Interviewer: The target is a protein adenylyltransferase from Methanospirillum: MTSAIKSEEIFSTLHHSLNVVKERYHVDKLALFGSRARGDAHDDSDIDILVDFAPGADLLDLSGLKLYYEDIFGRTVDVVPRRAIRQELREAILADAIEI

The starting nanobody, numbered sequentially along its chain, is: QVQLQESGGGSVQAGGSLTLSCAASGYTSSIIEMGWFRQAPGKENEGVAAIITPISRTTYADSVKGRFTISRDNAKDTVYLRMNSLKPEDTAIYYCASSPIPRGLSGGYDYWGQGTQVTVSS

Folding the sequences together gives this model.
């Protein structure tokens, strides 16, 4: 059963963890996007994180970052690299994104 | 570099209550989880309760569920363990721990306090 998580708690978590994930997973920048960023999420909505990776990052960094936040939030977290956004979705995602 | 200081330990009779505090200092902005652990004489260290601090998500050992409550002060880098309905088997040194990574009750936390004694007499 999924616990309710408020958007402000998500933002706080991303801010607190930013330095850790930069060091451990070669993260440059994080943003929240999707329904959580728009403010129309339900308590059990997915958490969608947009990531810019620093040079040298690999697929282990992506999977590690996903697992790190899933451990923290206790639910599915979608981590999407900025350069992996499909062309037809790019404008909508970037319009809603809130930088951390 | 995180420092942790426990307080609130002492002696009580069975059925009594105590509240432990753990004050964190130093680079506290890196803390994602804080936990309470205990070690009774002749026994291994065991996890008691843990909290993912930014979202206040809690985990408890089965042996204390319903009797102990972990909480934090939103304005301070302090967590508490409220222990009710204490039993002689709760007698132990209680340790506070912190980590920038979720660890739950399994141990492996990065920073530890010196411990505070809790003694529950029958």
């Amino acid at each position: 059963m999924t616990s309710a998580i408020k958007s402000e708690e998500i933002f706080s978590t991303l801010h607190h963890s930013l330095n850790v994930v930069k060091e451990r997973y070669h993260v440059d920048k994080l943003a929240l996007f999707g329904s959580r960023a728009r403010g129309d999420a339900h308590d059990d909505s997915d958490i969608d994180i947009l990531v810019d990776f620093a040079p040298g990052a690999d697929l282990l960094d992506l999977s590690g970052l996903k697992l790190y936040y899933e451990d923290i939030f206790g639910r599915t977290v979608d981590v999407v690299p900025r350069r992996a956004i499909r062309q037809e979705l790019r404008e909508a995602i970037l319009a809603d994104a809130i930088e951390i | 570099q995180v420092q942790l200081q426990e307080s609130g330990g002492g002696s009580v009779q069975a059925g009594g209550s105590l509240t432990l505090s753990c004050a964190a200092s130093g680079y506290t902005s890196s803390i994602i989880e804080m936990g309470w652990f205990r070690q009774a004489p002749g026994k291994e260290n065991e996890g008691v309760a843990a909290i993912i601090t930014p979202i206040s998500r809690t985990t408890y050992a089965d042996s204390v569920k319903g009797r102990f409550t972990i909480s934090r002060d939103n304005a301070k880098d302090t967590v508490y363990l409220r222990m009710n309905s204490l039993k002689p088997e709760d007698t132990a040194i209680y340790y506070c721990a912190s980590s920038p990574i979720p660890r739950g009750l399994s141990g492996g936390y990065d920073y530890w306090g010196q411990g505070t004694q809790v003694t529950v007499s029958s």

Designer: Every structure and binding outcome here is predicted by computation, and none is measured.

Interviewer: What happens with aspartate in place of Ser29, in the nanobody's CDR1, and valine in place of Ile55, in CDR2?

Designer: Predicted binding is about level, so the starting design remains the incumbent. Either side chain at 29 only grazes the target's His16. The shorter valine keeps the target's Phe73 but loses Glu9. Meanwhile the binder's Ile52 settles against target Ile72, and its Arg57 gains a salt bridge to Asp71 and contact with Gly74. Gains and losses may cancel.

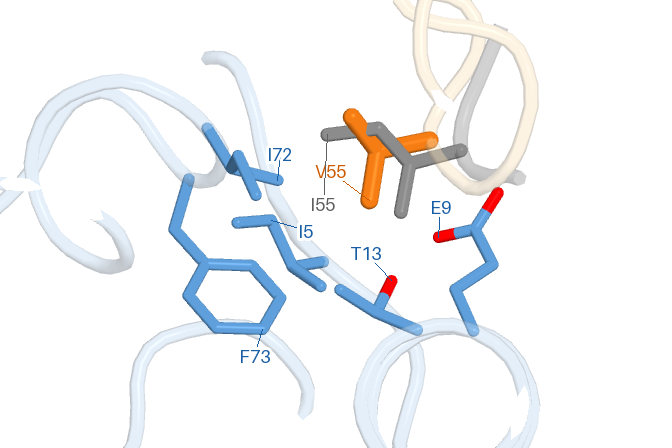
Valine in place of Ile55 near target Glu9, Ile72 and Phe73, with the old side chain gray, the new one orange and target residues blue. In every panel, a dashed line is a polar contact in that particular model; the text counts only contacts that most of the models share.

Interviewer: And tyrosine in place of Ser29, with lysine in place of Pro100 in CDR3?

Designer: That is a poorer predicted binder, with no reliable docking position. Pro100 normally rests on the target's Val20 and hydrogen-bonds through its backbone to Tyr68. A flexible, charged lysine may suit that nonpolar spot badly, though the bulky tyrosine could also be responsible.

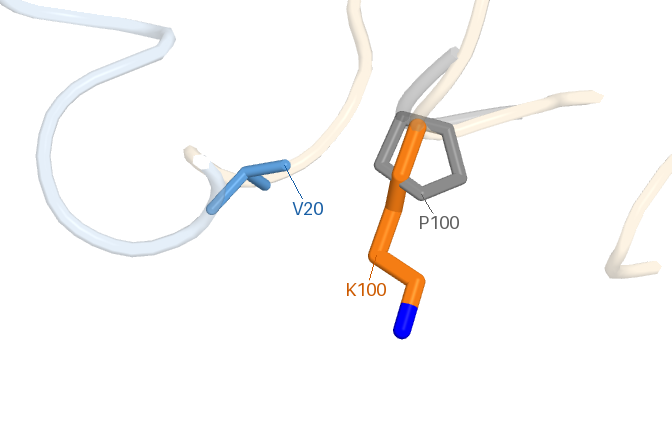
Lysine in place of Pro100, with target Val20.

Interviewer: What about phenylalanine in place of Pro54, in CDR2?

Designer: It makes little difference to the prediction, and the incumbent stays. Proline touches the target's Thr13, whereas the aromatic ring lies against Ser12 and His16 on the same helix. The binder's Ile55 picks up target Ile72, but its Ile32 loses His16, so this looks like an even trade.

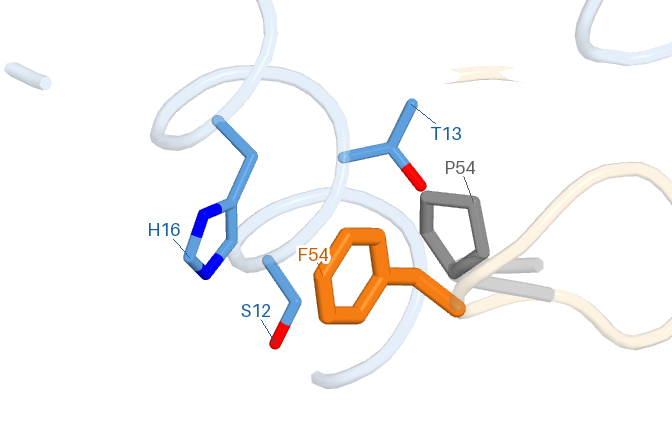
Phenylalanine in place of Pro54, with target Ser12, Thr13 and His16.

Interviewer: Also in CDR2, how do lysine in place of Ile52 and isoleucine in place of Arg57 fare?

Designer: They give a far poorer predicted binder, which cannot be placed with confidence. Arg57 hydrogen-bonds to the backbone of the target's Asp71 and Ile72, at a helix end, and an isoleucine side chain cannot do that. Lysine also brings charge to a position that brushes the nonpolar Ile72. Either could do the damage.

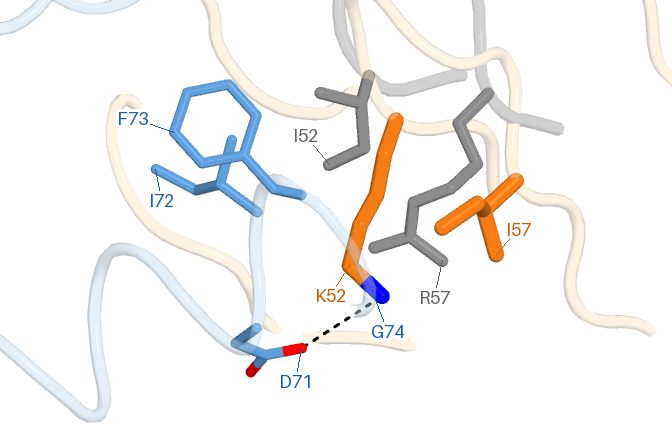
Isoleucine in place of Arg57 and lysine in place of Ile52, with target Asp71, Ile72, Phe73 and Gly74.

Interviewer: Suppose the variant has histidine in place of Ile55 and glutamate in place of Pro100.

Designer: Then it is a much poorer predicted binder, and its pose is uncertain. Ile55 ordinarily packs against the target's Glu9 and Phe73, and Pro100 against Val20. Both replacements are more polar, which plausibly spoils that packing, but their effects cannot be separated.

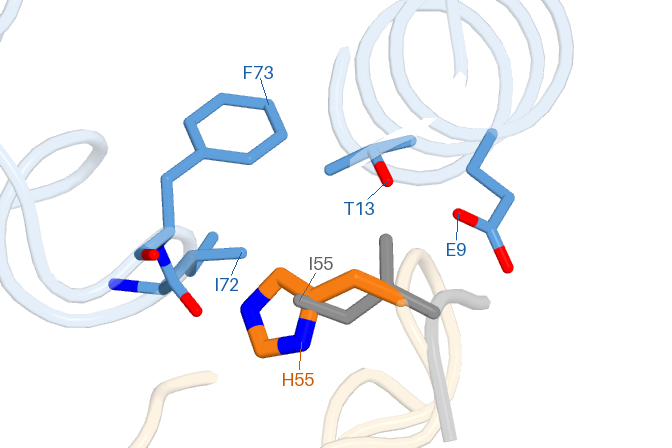
Histidine in place of Ile55, laid onto the earlier design's pose, with target Glu9, Thr13, Ile72 and Phe73.

Interviewer: How about leucine in place of Pro54, with valine in place of Ile101 in CDR3?

Designer: This one is neither a better nor a poorer predicted binder, so neither mutation is kept. Leucine, like phenylalanine, swaps the target's Thr13 for Ser12 and His16, and the binder's Ile32 again loses His16. Valine holds on to target Arg24 but falls short of Tyr68. New contacts from binder Ile52 to Ile72 and binder Arg57 to Gly74 may compensate.

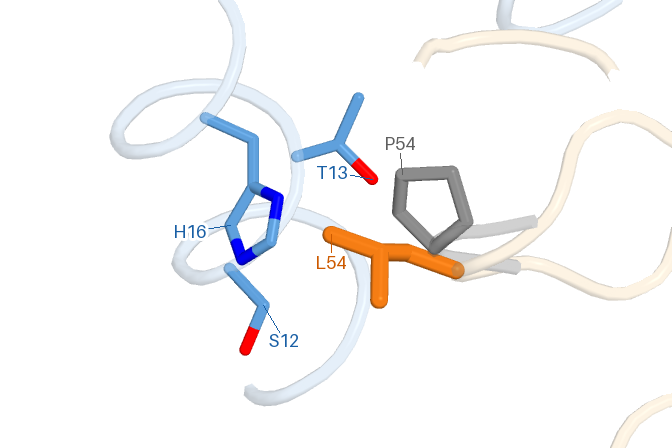
Leucine in place of Pro54, with target Ser12, Thr13 and His16.

Interviewer: What comes of tyrosine in place of Ile32, in CDR1, and leucine in place of Arg57?

Designer: A far poorer predicted binder, lacking any dependable pose. Ile32 fits against the target's His16 and Ile72, where tyrosine may be too large. Leucine cannot make arginine's hydrogen bonds to the target backbone. Both variants without Arg57 suffer badly, although each carries another mutation.

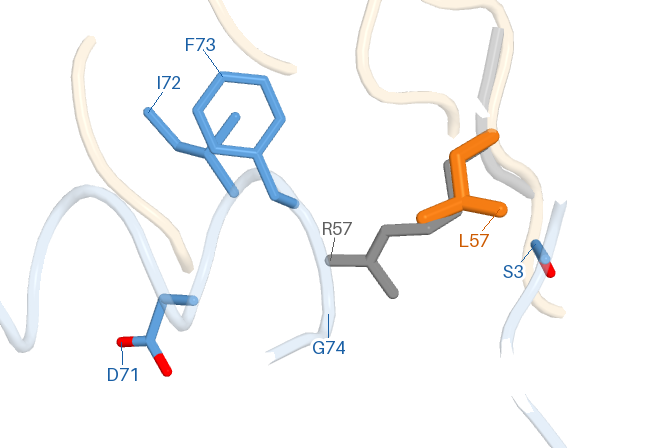
Leucine in place of Arg57, laid onto the earlier design's pose, with target Asp71, Ile72, Phe73 and Gly74.

Interviewer: And phenylalanine in place of Ile101?

Designer: It is a better predicted binder and becomes the incumbent. Isoleucine packs against the target's Arg24 and Tyr68, and phenylalanine keeps both while reaching Val20. A broad, flat ring probably covers this patch between helices more fully, and aromatic faces generally pair well with arginine and tyrosine.

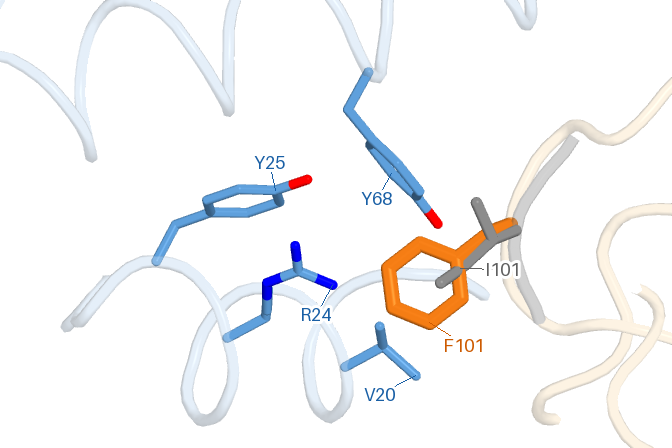
Phenylalanine in place of Ile101, with target Val20, Arg24, Tyr25 and Tyr68.

Interviewer: From there, what about valine in place of Ile55 and isoleucine in place of Phe101?

Designer: Against the new incumbent, that is a much poorer predicted binder. Valine again retains the target's Phe73 and loses Glu9. Isoleucine here touches Val20, Arg24 and Tyr68, just as the ring does, so the contacts alone don't explain so large a drop. Both side chains shrink, and the fit may simply be less complete.

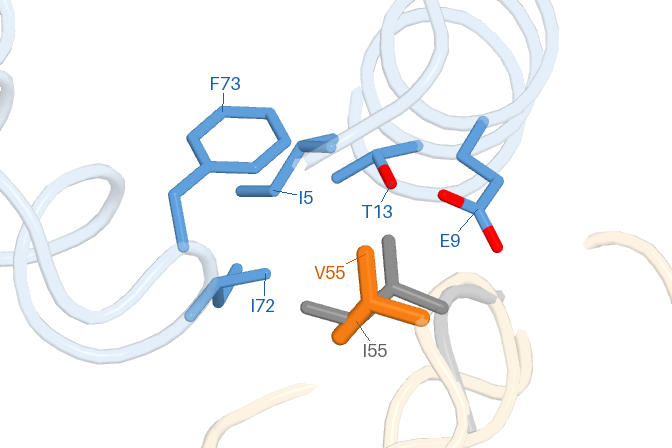
Valine in place of Ile55, with target Ile5, Glu9, Thr13, Ile72 and Phe73.

Interviewer: What does glutamine in place of Ser29 do, together with tryptophan in place of Pro102 in CDR3?

Designer: The pair makes a far poorer predicted binder, with no trustworthy placement. Ser29 hardly meets the target, while Pro102 nestles against its Tyr68, Asp71 and Ile72. I suspect tryptophan is too big for that site, though this variant doesn't isolate it.

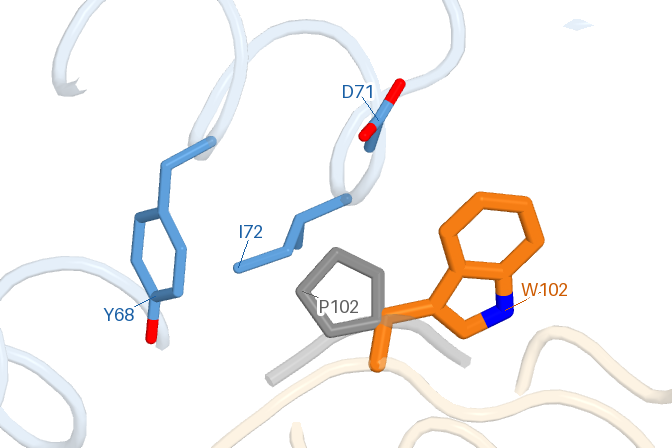
Tryptophan in place of Pro102, with target Tyr68, Asp71 and Ile72.

Interviewer: And aspartate in place of Ser30, in CDR1?

Designer: The predicted binding is essentially unchanged, and Ser30 stays. Both side chains merely skim the target's His16, which probably leaves room for a charge. The binder's Ile55 gains contact with target Ile5, to no clear benefit.

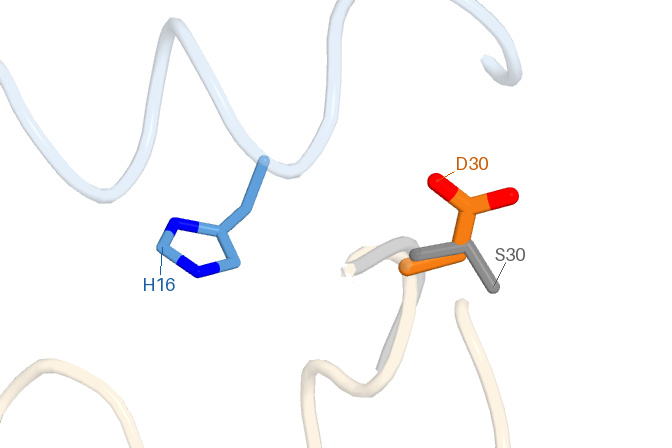
Aspartate in place of Ser30, with target His16.

Interviewer: How does leucine in place of Pro102 turn out?

Designer: That alone yields a much poorer predicted binder, and no convincing complex emerges. Leucine is hydrophobic too, so greasiness evidently isn't enough against the target's Tyr68, Asp71 and Ile72. Proline's compact ring may fit where leucine and tryptophan cannot, or its rigid backbone may hold CDR3 in shape.

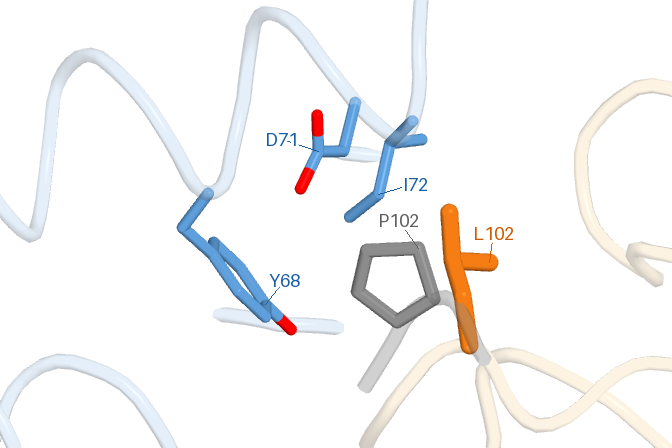
Leucine in place of Pro102, with target Tyr68, Asp71 and Ile72.

Interviewer: Consider aspartate in place of Pro54 with valine in place of Ile55.

Designer: The variant is a far poorer predicted binder, its position on the target unresolved. Pro54 ordinarily lies on the target's Thr13, and Ile55 on Glu9 and Phe73. Earlier variants with valine still dock, so aspartate is the likelier cause. Its charge would be costly to bury and might be repelled by Glu9.

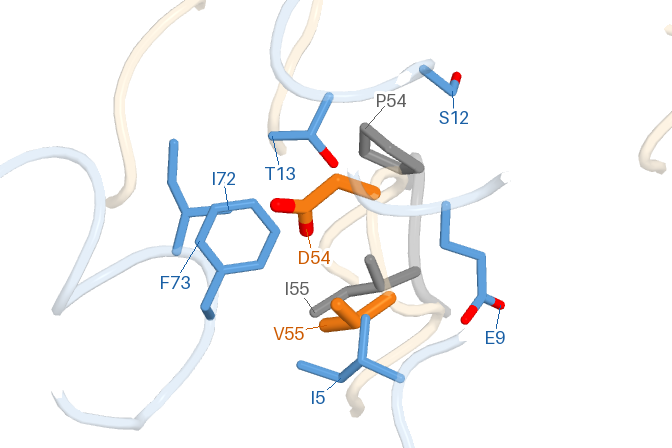
Aspartate in place of Pro54 and valine in place of Ile55, laid onto the earlier design's pose, with target Glu9, Ser12, Thr13 and Phe73.

Interviewer: What if aspartate in place of Ser30 is combined with phenylalanine in place of Pro54?

Designer: Together they make a better predicted binder, and both join Phe101 in the incumbent. Position 30 goes from grazing the target's His16 to packing against Val20. Phe54 keeps proline's contact with Thr13 and adds Ser12 and His16. The binder's Ile55 also reaches target Ile5, and its Arg57 reaches Phe73. Neither mutation helps by itself, although Phe54 alone appears only in a design without Phe101. The gain may depend on the combination.

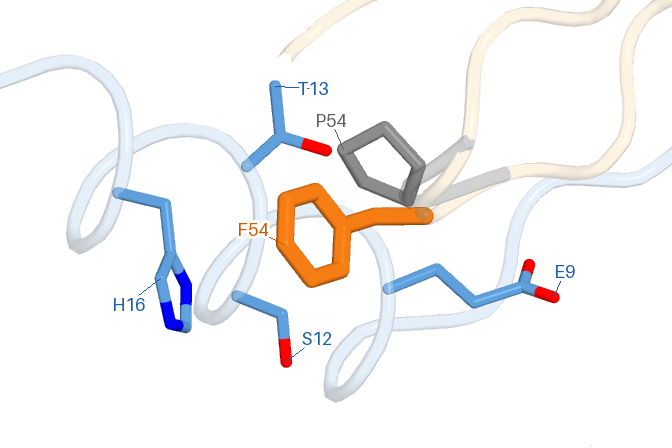
Phenylalanine in place of Pro54, with target Glu9, Ser12, Thr13 and His16.

Interviewer: Now take serine in place of Asp30 and aspartate in place of Phe54.

Designer: The result is a much poorer predicted binder that finds no definite pose. It gives up Asp30's packing on the target's Val20 and the ring's on Ser12, Thr13 and His16. The previous incumbent docks with Ser30 and differs from this variant only at 54, which points to aspartate there. That helix face seems to need a nonpolar partner.

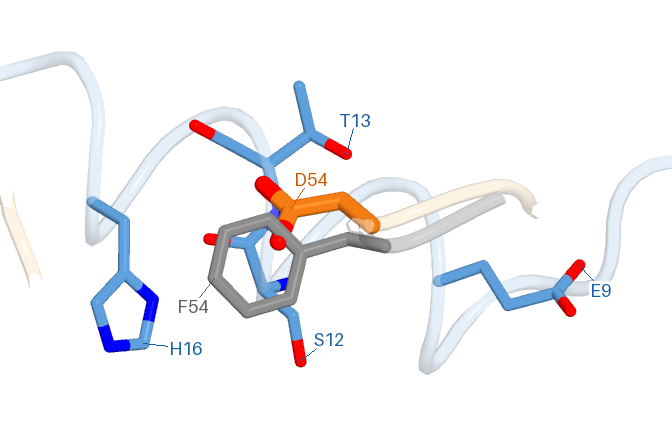
Aspartate in place of Phe54, laid onto the earlier design's pose, with target Glu9, Ser12, Thr13 and His16.

Interviewer: What about asparagine in place of Ser29?

Designer: As a predicted binder it roughly ties with the incumbent, and it is not adopted. Asparagine, like serine, only brushes the target's His16, so exchanging small polar side chains at this edge probably matters little.

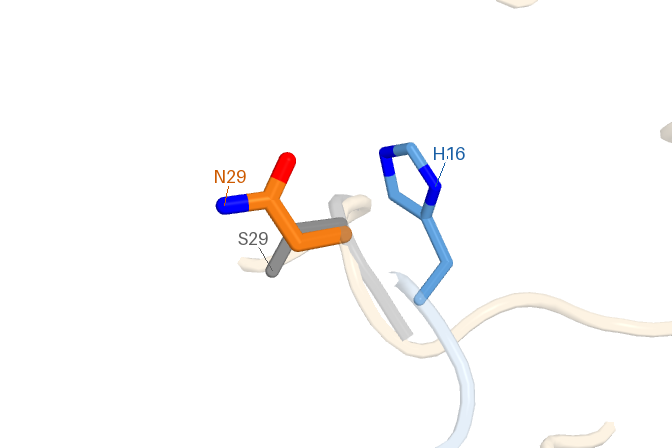
Asparagine in place of Ser29, with target His16.

Interviewer: And asparagine in place of Ser29 along with leucine in place of Thr53, in CDR2?

Designer: This is a better predicted binder, and it takes over as incumbent. Asn29 lightly touches the target's Asn19 as well as His16, and the binder's Ile32 regains His16. Neither threonine nor leucine at 53 makes lasting contact with the target. Since asparagine alone changes little, leucine appears to contribute, by itself or with it. It may adjust how the loops sit, but the contacts don't show a mechanism.

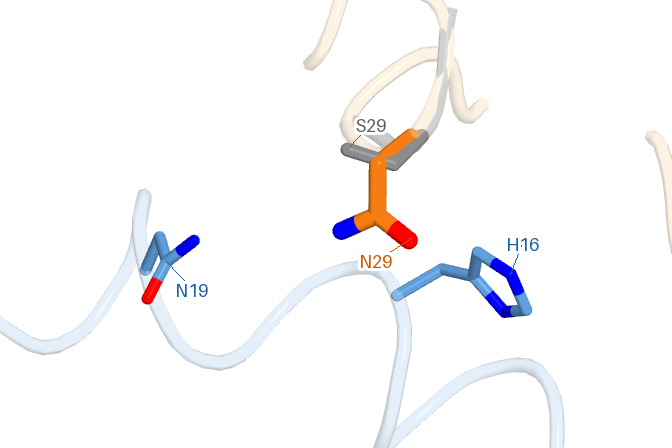
Asparagine in place of Ser29, with target His16 and Asn19.

Interviewer: Which design comes out best overall?

Designer: That last variant, carrying Asn29, Asp30, Leu53, Phe54 and Phe101. It is a far better predicted binder than the starting design, and its interface is modelled with confidence. Its sequence is: QVQLQESGGGSVQAGGSLTLSCAASGYTNDIIEMGWFRQAPGKENEGVAAIILFISRTTYADSVKGRFTISRDNAKDTVYLRMNSLKPEDTAIYYCASSPFPRGLSGGYDYWGQGTQVTVSS

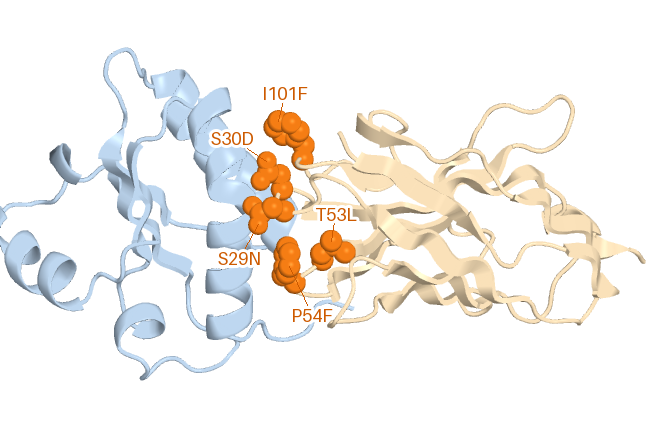
The whole final complex, with the target pale blue, the binder pale orange and side chains that differ from the start as orange spheres.

Interviewer: So what does this target want from a binder?

Designer: The predictions favor mostly nonpolar packing across its helices. That means an aromatic ring at binder position 101 against Val20, Arg24 and Tyr68, flanked by Pro100 on Val20 and Pro102 on Tyr68, Asp71 and Ile72. They favor Phe54 along the target's Ser12, Thr13 and His16, in company with Asp30 by Val20. The binder's Ile32 and Ile52 cover target Ile72, and its Ile55 covers Ile5, Glu9 and Phe73. Arg57 supplies the polar anchor, hydrogen-bonding to the target backbone at Asp71 and Ile72. Binder position 29 tolerates small polar residues, and Leu53 appears to help indirectly.

The clearest things to avoid are aspartate at 54 and replacing Pro102. The predictions also disfavor a nonpolar residue at 57, charge at 52 or 100, tyrosine at 32 and histidine at 55, though that evidence comes only from paired mutations.